# Fitting a minibinder to an HU family protein

The site on this HU family DNA-binding protein from Nioella sp. poses a mixed chemical problem. Its helices offer a largely nonpolar surface, while its strands present backbone hydrogen-bonding groups and hydrophobic side chains close to arginine and lysine. A binder has to cover the greasy parts without leaving buried polar groups unpaired. Every structure and binding outcome here is a computational prediction, not a measurement.

Target sequence: MKDNQADDAIETEEARAAFKMKDLMEAIASQSELKRSDLREAAGLVCDALGAALAEGRSLQLPGLGKITERRRESKPSGELIVARIKLAKPAETGSGASDEEE

Starting minibinder, 90 residues: SLELVEAALKALVKFVRELFSEIADDDDDEDPYIELVAFVSPGGVKLAFEPGKGDPDSDIDELADEDDESLDEAAEAFISSFISALEEAS

This is the structural model for those sequences.
Amino acid sequence: MKDNQADDAIETEEARAAFKMKDLMEAIASQSELKRSDLREAAGLVCDALGAALAEGRSLQLPGLGKITERRRESKPSGELIVARIKLAKPAETGSGASDEEE
Amino acid sequence: SLELVEAALKALVKFVRELFSEIADDDDDEDPYIELVAFVSPGGVKLAFEPGKGDPDSDIDELADEDDESLDEAAEAFISSFISALEEAS
Repeated sequence: MKDNQADDAIETEEARAAFKMKDLMEAIASQSELKRSDLREAAGLVCDALGAALAEGRSLQLPGLGKITERRRESKPSGELIVARIKLAKPAETGSGASDEEE
Repeated sequence: SLELVEAALKALVKFVRELFSEIADDDDDEDPYIELVAFVSPGGVKLAFEPGKGDPDSDIDELADEDDESLDEAAEAFISSFISALEEAS
């Protein structure tokens, strides 16, 4: 059973936050109540939530994965193809530190 | 349960980071990345991941430029690996 009402706890910053793990969990929970014990169902829900976020054009920021940014989008007769790039979430910007002239 | 979904997310993260492991040089090489291709349709969402390296120019189009067969194969391979990892984790 859920221990606290996480799905209605804090909704004040829905406006502009990057898509994070908590957003993914909340989207899955609000879409339908999870059945117990079906691993395939959990995997499908994760993929569905990621695809929906990409279809909205949101950048995703997931712990461990880093930042996911849309690069290309194509409309096909059977659906929509979205190509995005995942940059590994490295705390040390050693390679990209040279671009840090933004003040 | 939310614990199962969280385990699924951790498995996905691990899968993607293992793809990165061969190309993750943190020196001033080319920027390593994973190309995520999502196919969103009324029938559902299919995801495929492909490691890449290089300029942001045209390398990104490899999987998207391939035939739908190649994309479907990559997506099936990913989801099969993902489900297998979840079964072992649970």

At the outset, the binder's first strand pairs with the target strand from Glu80 to Ile86, and its first and third helices lie against the target's helices. Each mutant is made from and compared with the working design, meaning the best one so far.

## 1. V5I + I34V

V5I + I34V leaves predicted affinity about the same. Binder Ile5 meets the target's Met25, Ile28 and Ala42 just as valine does, and binder Val34 keeps its packing and backbone hydrogen bond with target Ile86. Both sites seem to tolerate a one-carbon difference, and the starting sequence remains the working design.

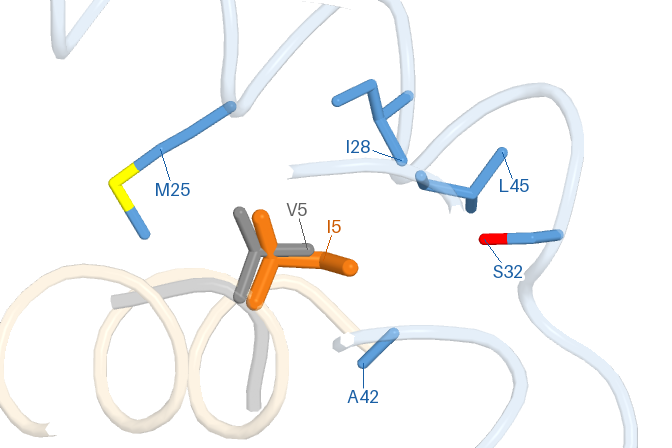
V5I near target Met25, Ile28 and Ala42, with the old side chain overlaid in gray, the new one in orange and target residues in blue. The close-ups each come from a single predicted structure, whose polar contacts are dashed; a bond that most other predictions lack is treated as absent in the text.

## 2. I34V + V40I + L86I

I34V + V40I + L86I is predicted to strengthen binding. On the binder's first strand, Val34 preserves its contacts, while Ile40 adds target Ile82 to Gly51 and Ala55. In its third helix, Ile86 reaches target Leu39 as well as Ala43. Broader nonpolar coverage may outweigh lost packing on target Leu50 and Leu54, though no edit is isolated. All three carry forward.

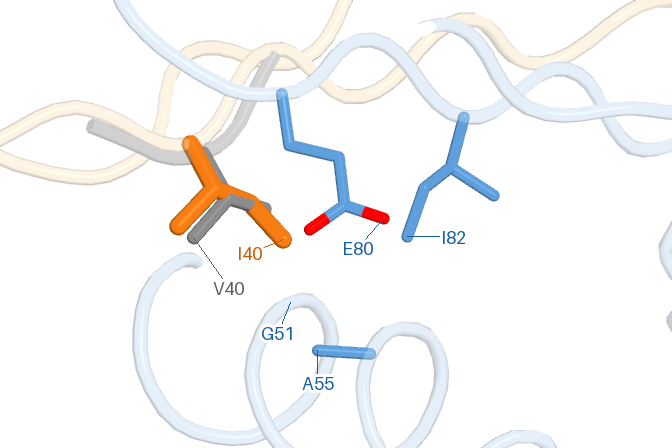
V40I with target Gly51, Ala55, Glu80 and Ile82.

## 3. A38V + A64L

A38V + A64L comes out level in the prediction. Binder Val38 retains the backbone bond to target Ile82. In the binder's second helix, Leu64 extends beyond alanine's partner, target Val83, to Arg72, Glu74 and Leu81. Contacts elsewhere come and go, and the added packing brings no net benefit, so neither edit is kept.

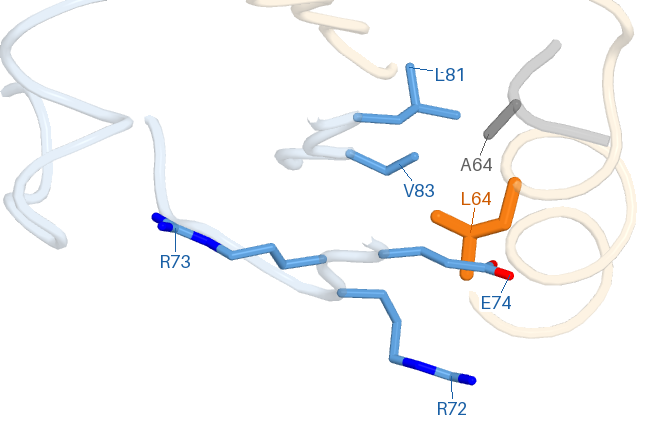
A64L, old binder overlaid, with target Arg72, Glu74, Leu81 and Val83.

## 4. A38P + I40T + A64M

A38P + I40T + A64M is computed to be strongly unfavorable and is dropped. No reliable bound structure emerges, so the new contacts are unknown. Binder Ala38 and Ile40 normally pair with the backbone of target Ile82 and Glu80. Proline lacks an amide hydrogen and could disrupt that pairing, although the other edits may contribute.

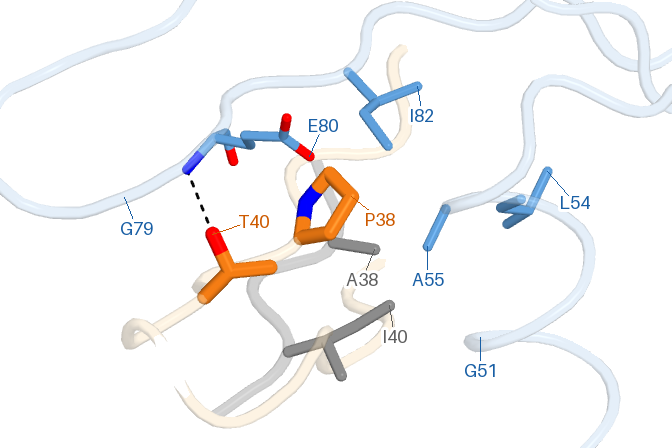
I40T and A38P with target Gly51, Ala55, Glu80 and Ile82.

## 5. V5L + E6L + L71N

With V5L + E6L + L71N, predicted affinity falls. Binder Leu5 keeps target Ile28 and trades Leu34 for Met25, Ala42 and Leu45, while binder positions 6 and 71 still only graze the target. Farther off, the binder's second helix rearranges its polar contacts with target Arg71 and Arg85. These changes identify no clear culprit, and the working design stands.

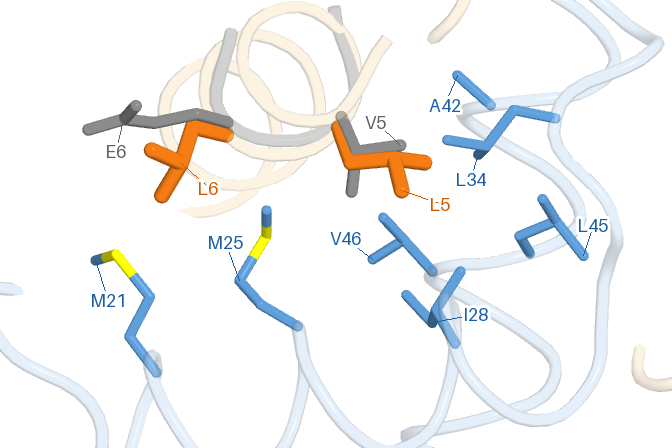
V5L and E6L with target Met21, Met25, Ile28, Ala42 and Leu45.

## 6. L2I + D68E

L2I + D68E makes little difference to predicted binding. Binder Ile2 loosens leucine's contact with target Met25 and Ala29. Binder Glu68 replaces aspartate's salt bridge to target Lys76 with a hydrogen bond to target Ser78. Neither original interaction appears essential, but the pair is not adopted.

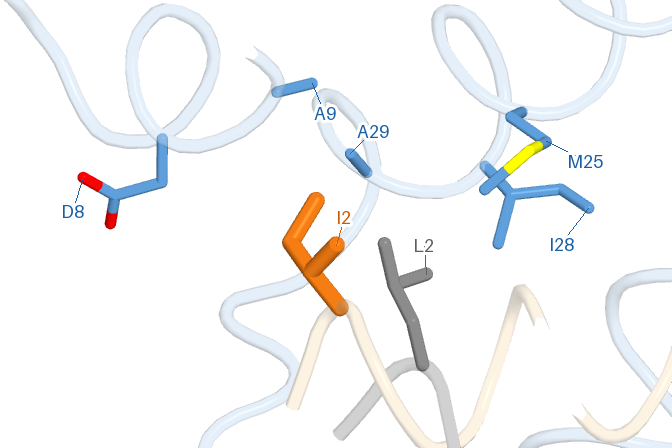
L2I with target Met25, Ile28 and Ala29.

## 7. F20L + Y33S

F20L + Y33S is expected to reduce affinity sharply. Phe20, in the binder's first helix, spans target Ile86, Lys87 and Leu88, whereas leucine reaches only Leu88. Binder Ser33 still touches target Arg85 and adds a hydrogen bond, but the binder shifts position. One or both aromatic rings probably help seat it against this strand, and both are retained.

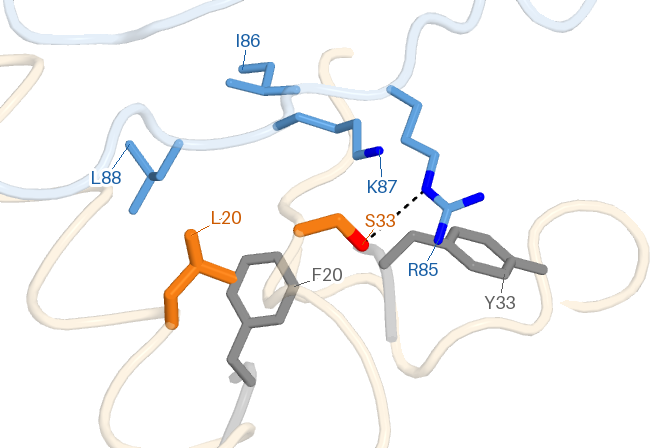
F20L and Y33S with target Arg85, Ile86, Lys87 and Leu88.

## 8. E35N + D68E

E35N + D68E comes out ahead in the prediction and becomes the working design. Binder Asn35 remains peripheral, now brushing target Arg85 alongside Val83 and Ala84. Binder Glu68 again exchanges target Lys76 for Ser78. The binder's second helix gains packing on target Arg71, Arg72 and Arg85, while its first helix sheds some contacts. Since D68E gives no gain alongside L2I, E35N or the combination may be responsible.

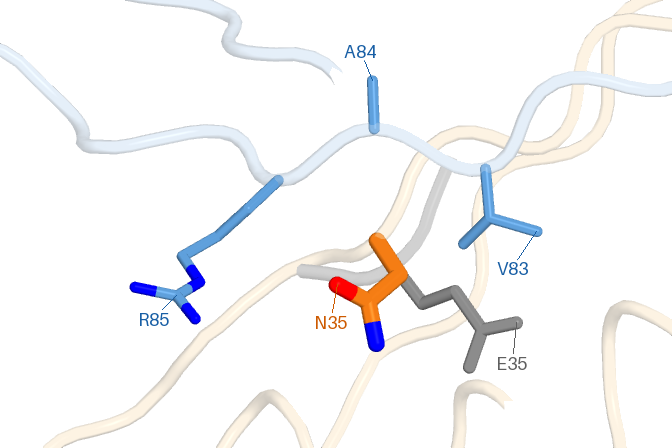
E35N with target Val83, Ala84 and Arg85.

## 9. E6Q + A38V

Predicted affinity holds steady with E6Q + A38V. Binder position 6 has no lasting target partner either way, and binder Val38 preserves the backbone bond to target Ile82. Valine suits strands and appears to fit, although binder Ile40 and Val45 lose contact with target Gly51. Neither edit carries forward.

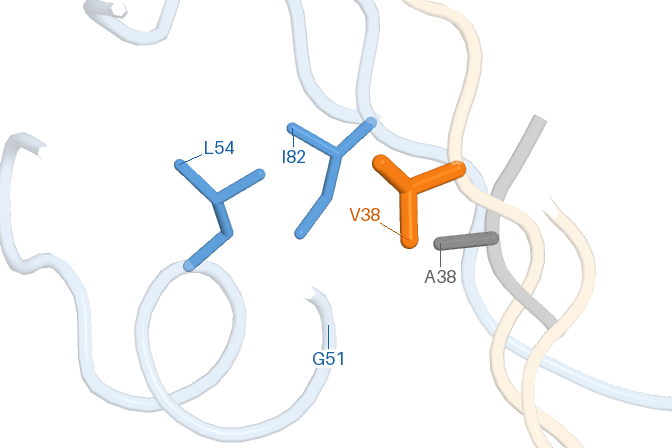
A38V with target Gly51, Leu54 and Ile82.

## 10. L36M + V45T

L36M + V45T is computed to be roughly neutral and is set aside. Binder Met36 reproduces leucine's packing on target Ile68 and Ile86. On the binder's second strand, Thr45 stays against target Cys47 and Gly51, with a backbone hydrogen bond replacing the packing on target Asp48. Similar side-chain size may explain the tolerance.

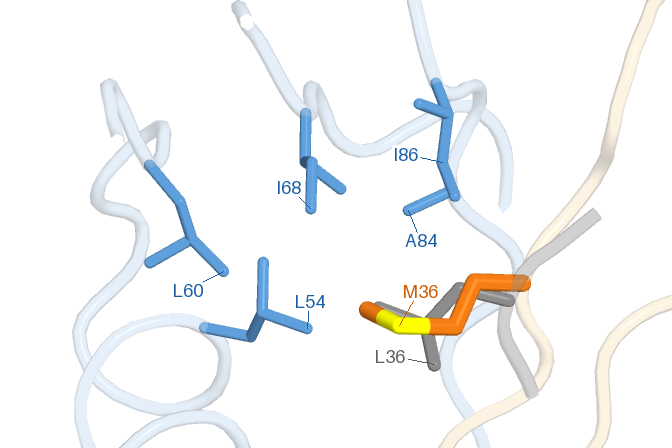
L36M with target Leu54, Ile68, Ala84 and Ile86.

## 11. I60E + A64L

I60E + A64L is predicted to weaken binding and is discarded. Binder position 60 loses its packing on target Arg71 and Arg72, and binder position 64 loses target Glu74 and Lys76. Glutamate looks like a natural partner for arginine, yet it forms no steady contact. Arginine also has a hydrocarbon stem, which isoleucine may be better placed to use.

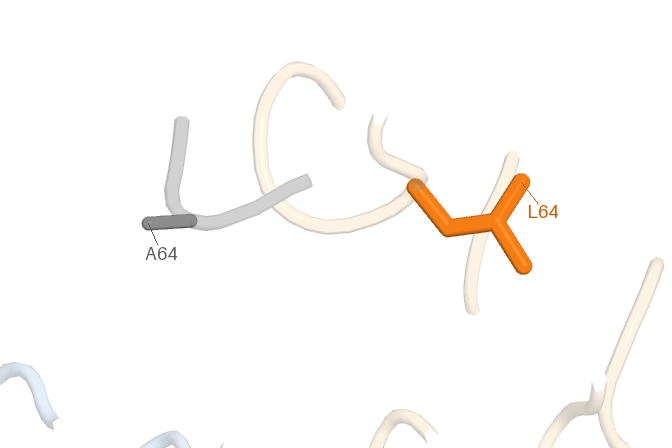
A64L with the old binder overlaid and no target residue near enough to draw.

## 12. F49Y + A64V

F49Y + A64V comes out behind in the prediction. Phe49, on the binder's second strand, rests against target Ile86, but tyrosine loses that contact. Binder Val64 adds target Arg72 and Leu81 to its partners. A hydroxyl poorly suited to nonpolar surroundings is a plausible cause, though valine cannot be cleared. The working design is unchanged.

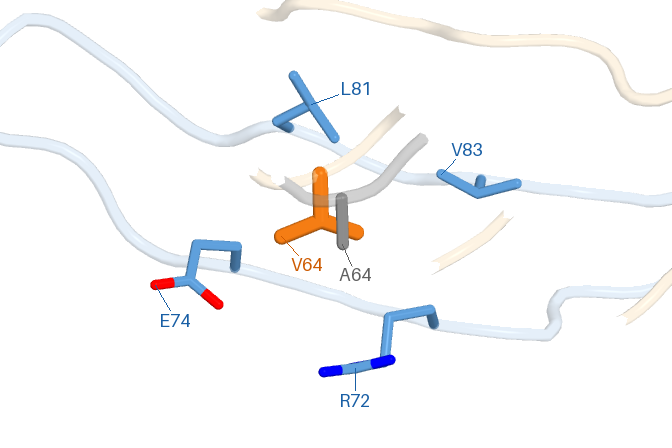
A64V with target Arg72, Glu74, Leu81 and Val83.

## 13. V45T + A64L

V45T + A64L has no clear effect on predicted affinity. Binder Thr45 again makes a backbone hydrogen bond with target Asp48. Binder Leu64 exchanges target Glu74 for Arg72, Leu81 and Val83. Neither edit is kept, but leucine's acceptability here points toward I60E as the likelier liability in mutant 11.

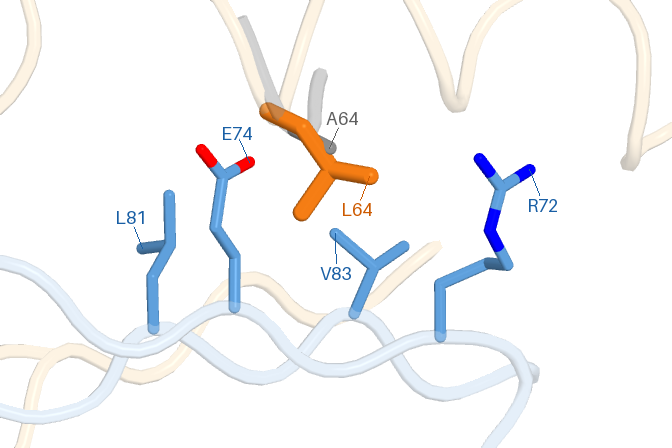
A64L with target Arg72, Glu74, Leu81 and Val83.

## 14. A38V + V45T + A64L

A38V + V45T + A64L roughly ties with the working design in the prediction and does not replace it. Binder Val38 holds its backbone pairing, binder Thr45 loses target Gly51, and binder Leu64 repeats its contacts from mutant 13. Combining these tolerated edits reveals no hidden benefit.

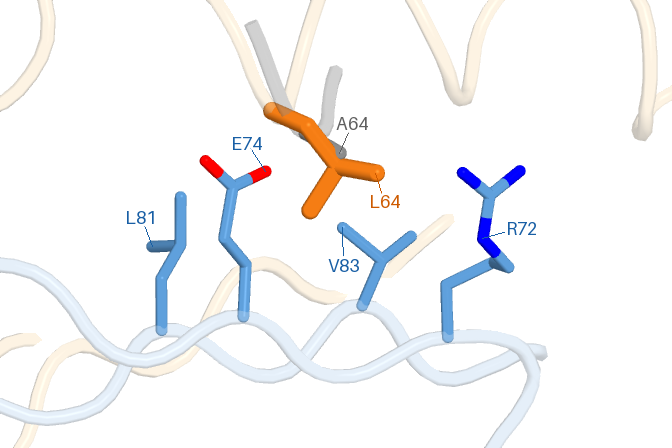
A64L in the triple mutant, beside target Arg72, Glu74, Leu81 and Val83.

## 15. E3D + V37I

E3D + V37I is expected to leave affinity much as it is. Neither acid at binder position 3 engages the target steadily, and binder Ile37 lies against target Leu81 just as valine does. The extra carbon finds no new partner, and both edits are left behind.

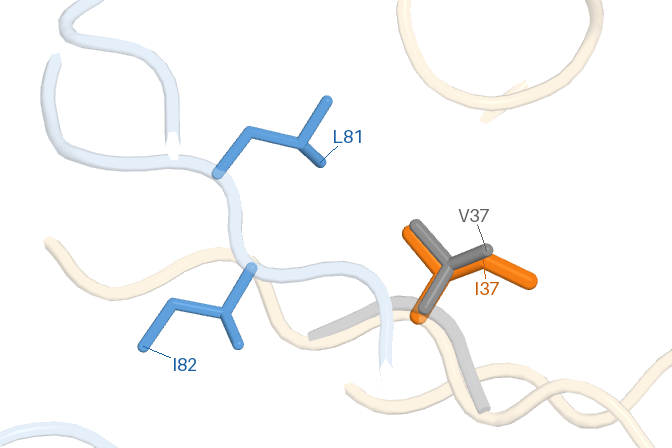
V37I with target Leu81 and Ile82.

## 16. F82Y + E87Y

For F82Y + E87Y, computed binding is about unchanged. In the binder's third helix, Tyr82 keeps target Ala43 and Cys47 but loses Val46. Binder Tyr87 keeps target Leu39 but gives up the salt bridge to target Arg36. New packing of binder Ile83 on target Leu39 may compensate. The pair is not retained.

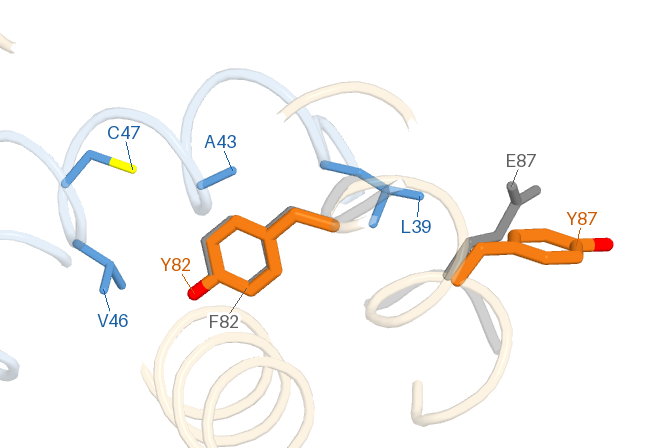
F82Y and E87Y, old binder overlaid, with target Leu39, Ala43, Val46 and Cys47.

## 17. A38K + D57Y

Predicted affinity falls steeply with A38K + D57Y, and the complex is too uncertain to read contacts from. Lysine at binder position 38 would put a long, charged side chain near target Leu54 and Ile82. Replacing binder Asp57 removes the charge that pairs with target Arg71 and Arg85. Either could be costly, and both are rejected.

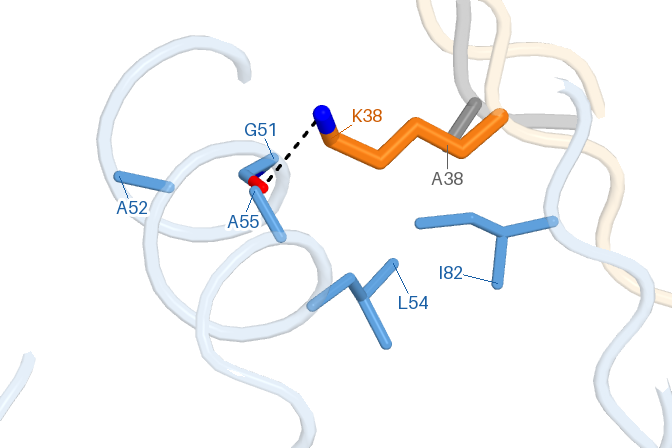
A38K with target Gly51, Leu54, Ala55 and Ile82.

## 18. I60D + F82T

I60D + F82T comes out far behind in the prediction and is dropped. Binder Asp60, like glutamate before it, fails to hold target Arg71 and Arg72. Binder Thr82 touches only target Ala43, where phenylalanine also covers Val46 and Cys47. Losing hydrophobic bulk at two separate patches probably explains the size of the setback.

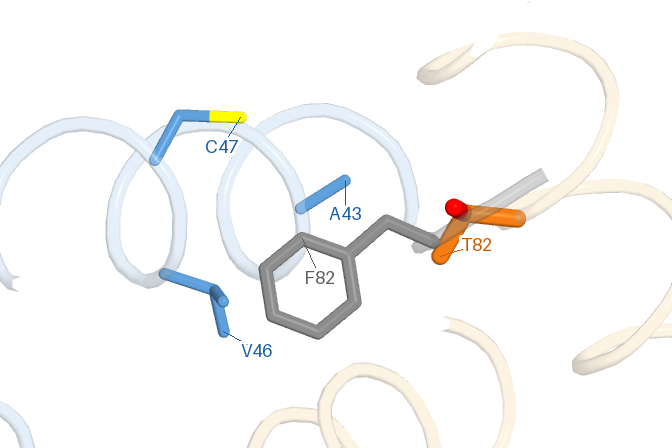
F82T with target Ala43, Val46 and Cys47.

## 19. V13T + S84D

V13T + S84D is expected to enhance affinity, and both edits join the working design. Binder Thr13 preserves valine's contacts with target Gly64 and Leu65. Binder Asp84 forms a salt bridge with target Arg36, which serine only skims, and binder Ile83 gains target Leu39. The new charge pair is the most evident explanation, although neither edit is tested alone.

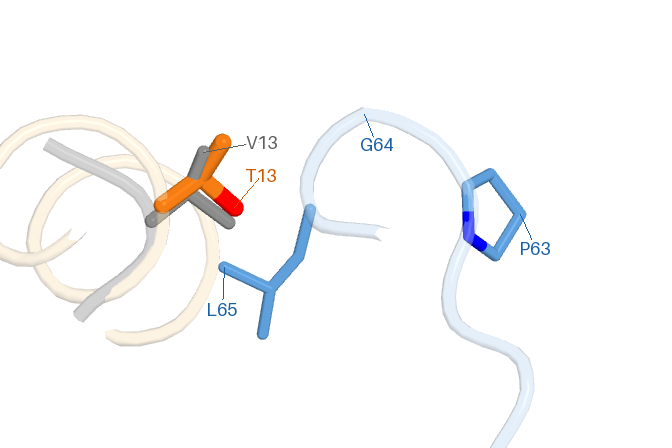
V13T with target Pro63, Gly64 and Leu65.

## What this target wants from a binder

The best design overall carries V13T + I34V + E35N + V40I + D68E + S84D + L86I. It comes out far ahead of the start in the prediction, with a confidently modelled interface.

Final sequence: SLELVEAALKALTKFVRELFSEIADDDDDEDPYVNLVAFISPGGVKLAFEPGKGDPDSDIDELADEDEESLDEAAEAFISSFIDAIEEAS

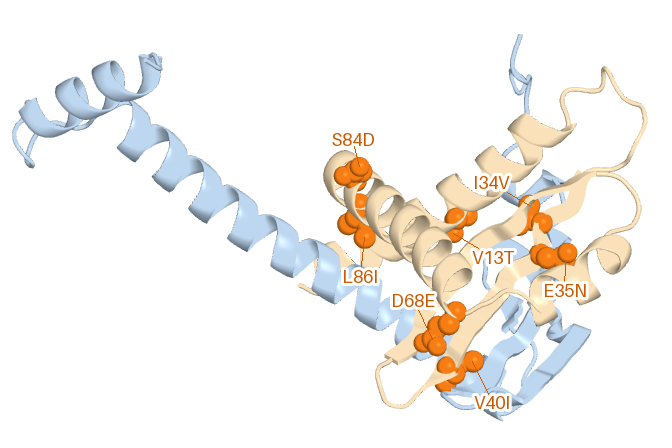
The final complex, with the target pale blue, the binder pale orange and side chains that differ from the start as orange spheres.

The predictions favor an intact strand pairing, with binder positions 34, 36, 38 and 40 bonded to the backbone of target Ile86, Ala84, Ile82 and Glu80. Nonpolar side chains suit all four, with alanine or valine at 38. Around that strand, they favor binder Phe20 and Phe49 against target Ile86, an aromatic ring at binder position 82 over target Ala43 and Cys47, and aliphatic packing from binder position 86 on the same target helix.

The target's arginines appear to need different partners. Binder Asp84 and Glu87 pair with target Arg36, whereas binder position 60 does better in the predictions with isoleucine against target Arg71 and Arg72 than with either acid.

The edits to avoid, with the caveat that each is tested only in combination, are proline or lysine at binder position 38, acids at 60, a hydroxyl on the ring at 49, loss of the charge at 57, and smaller replacements for the rings at 20, 33 and 82. Extra bulk at binder position 64 often adds contacts, but never comes with a predicted gain.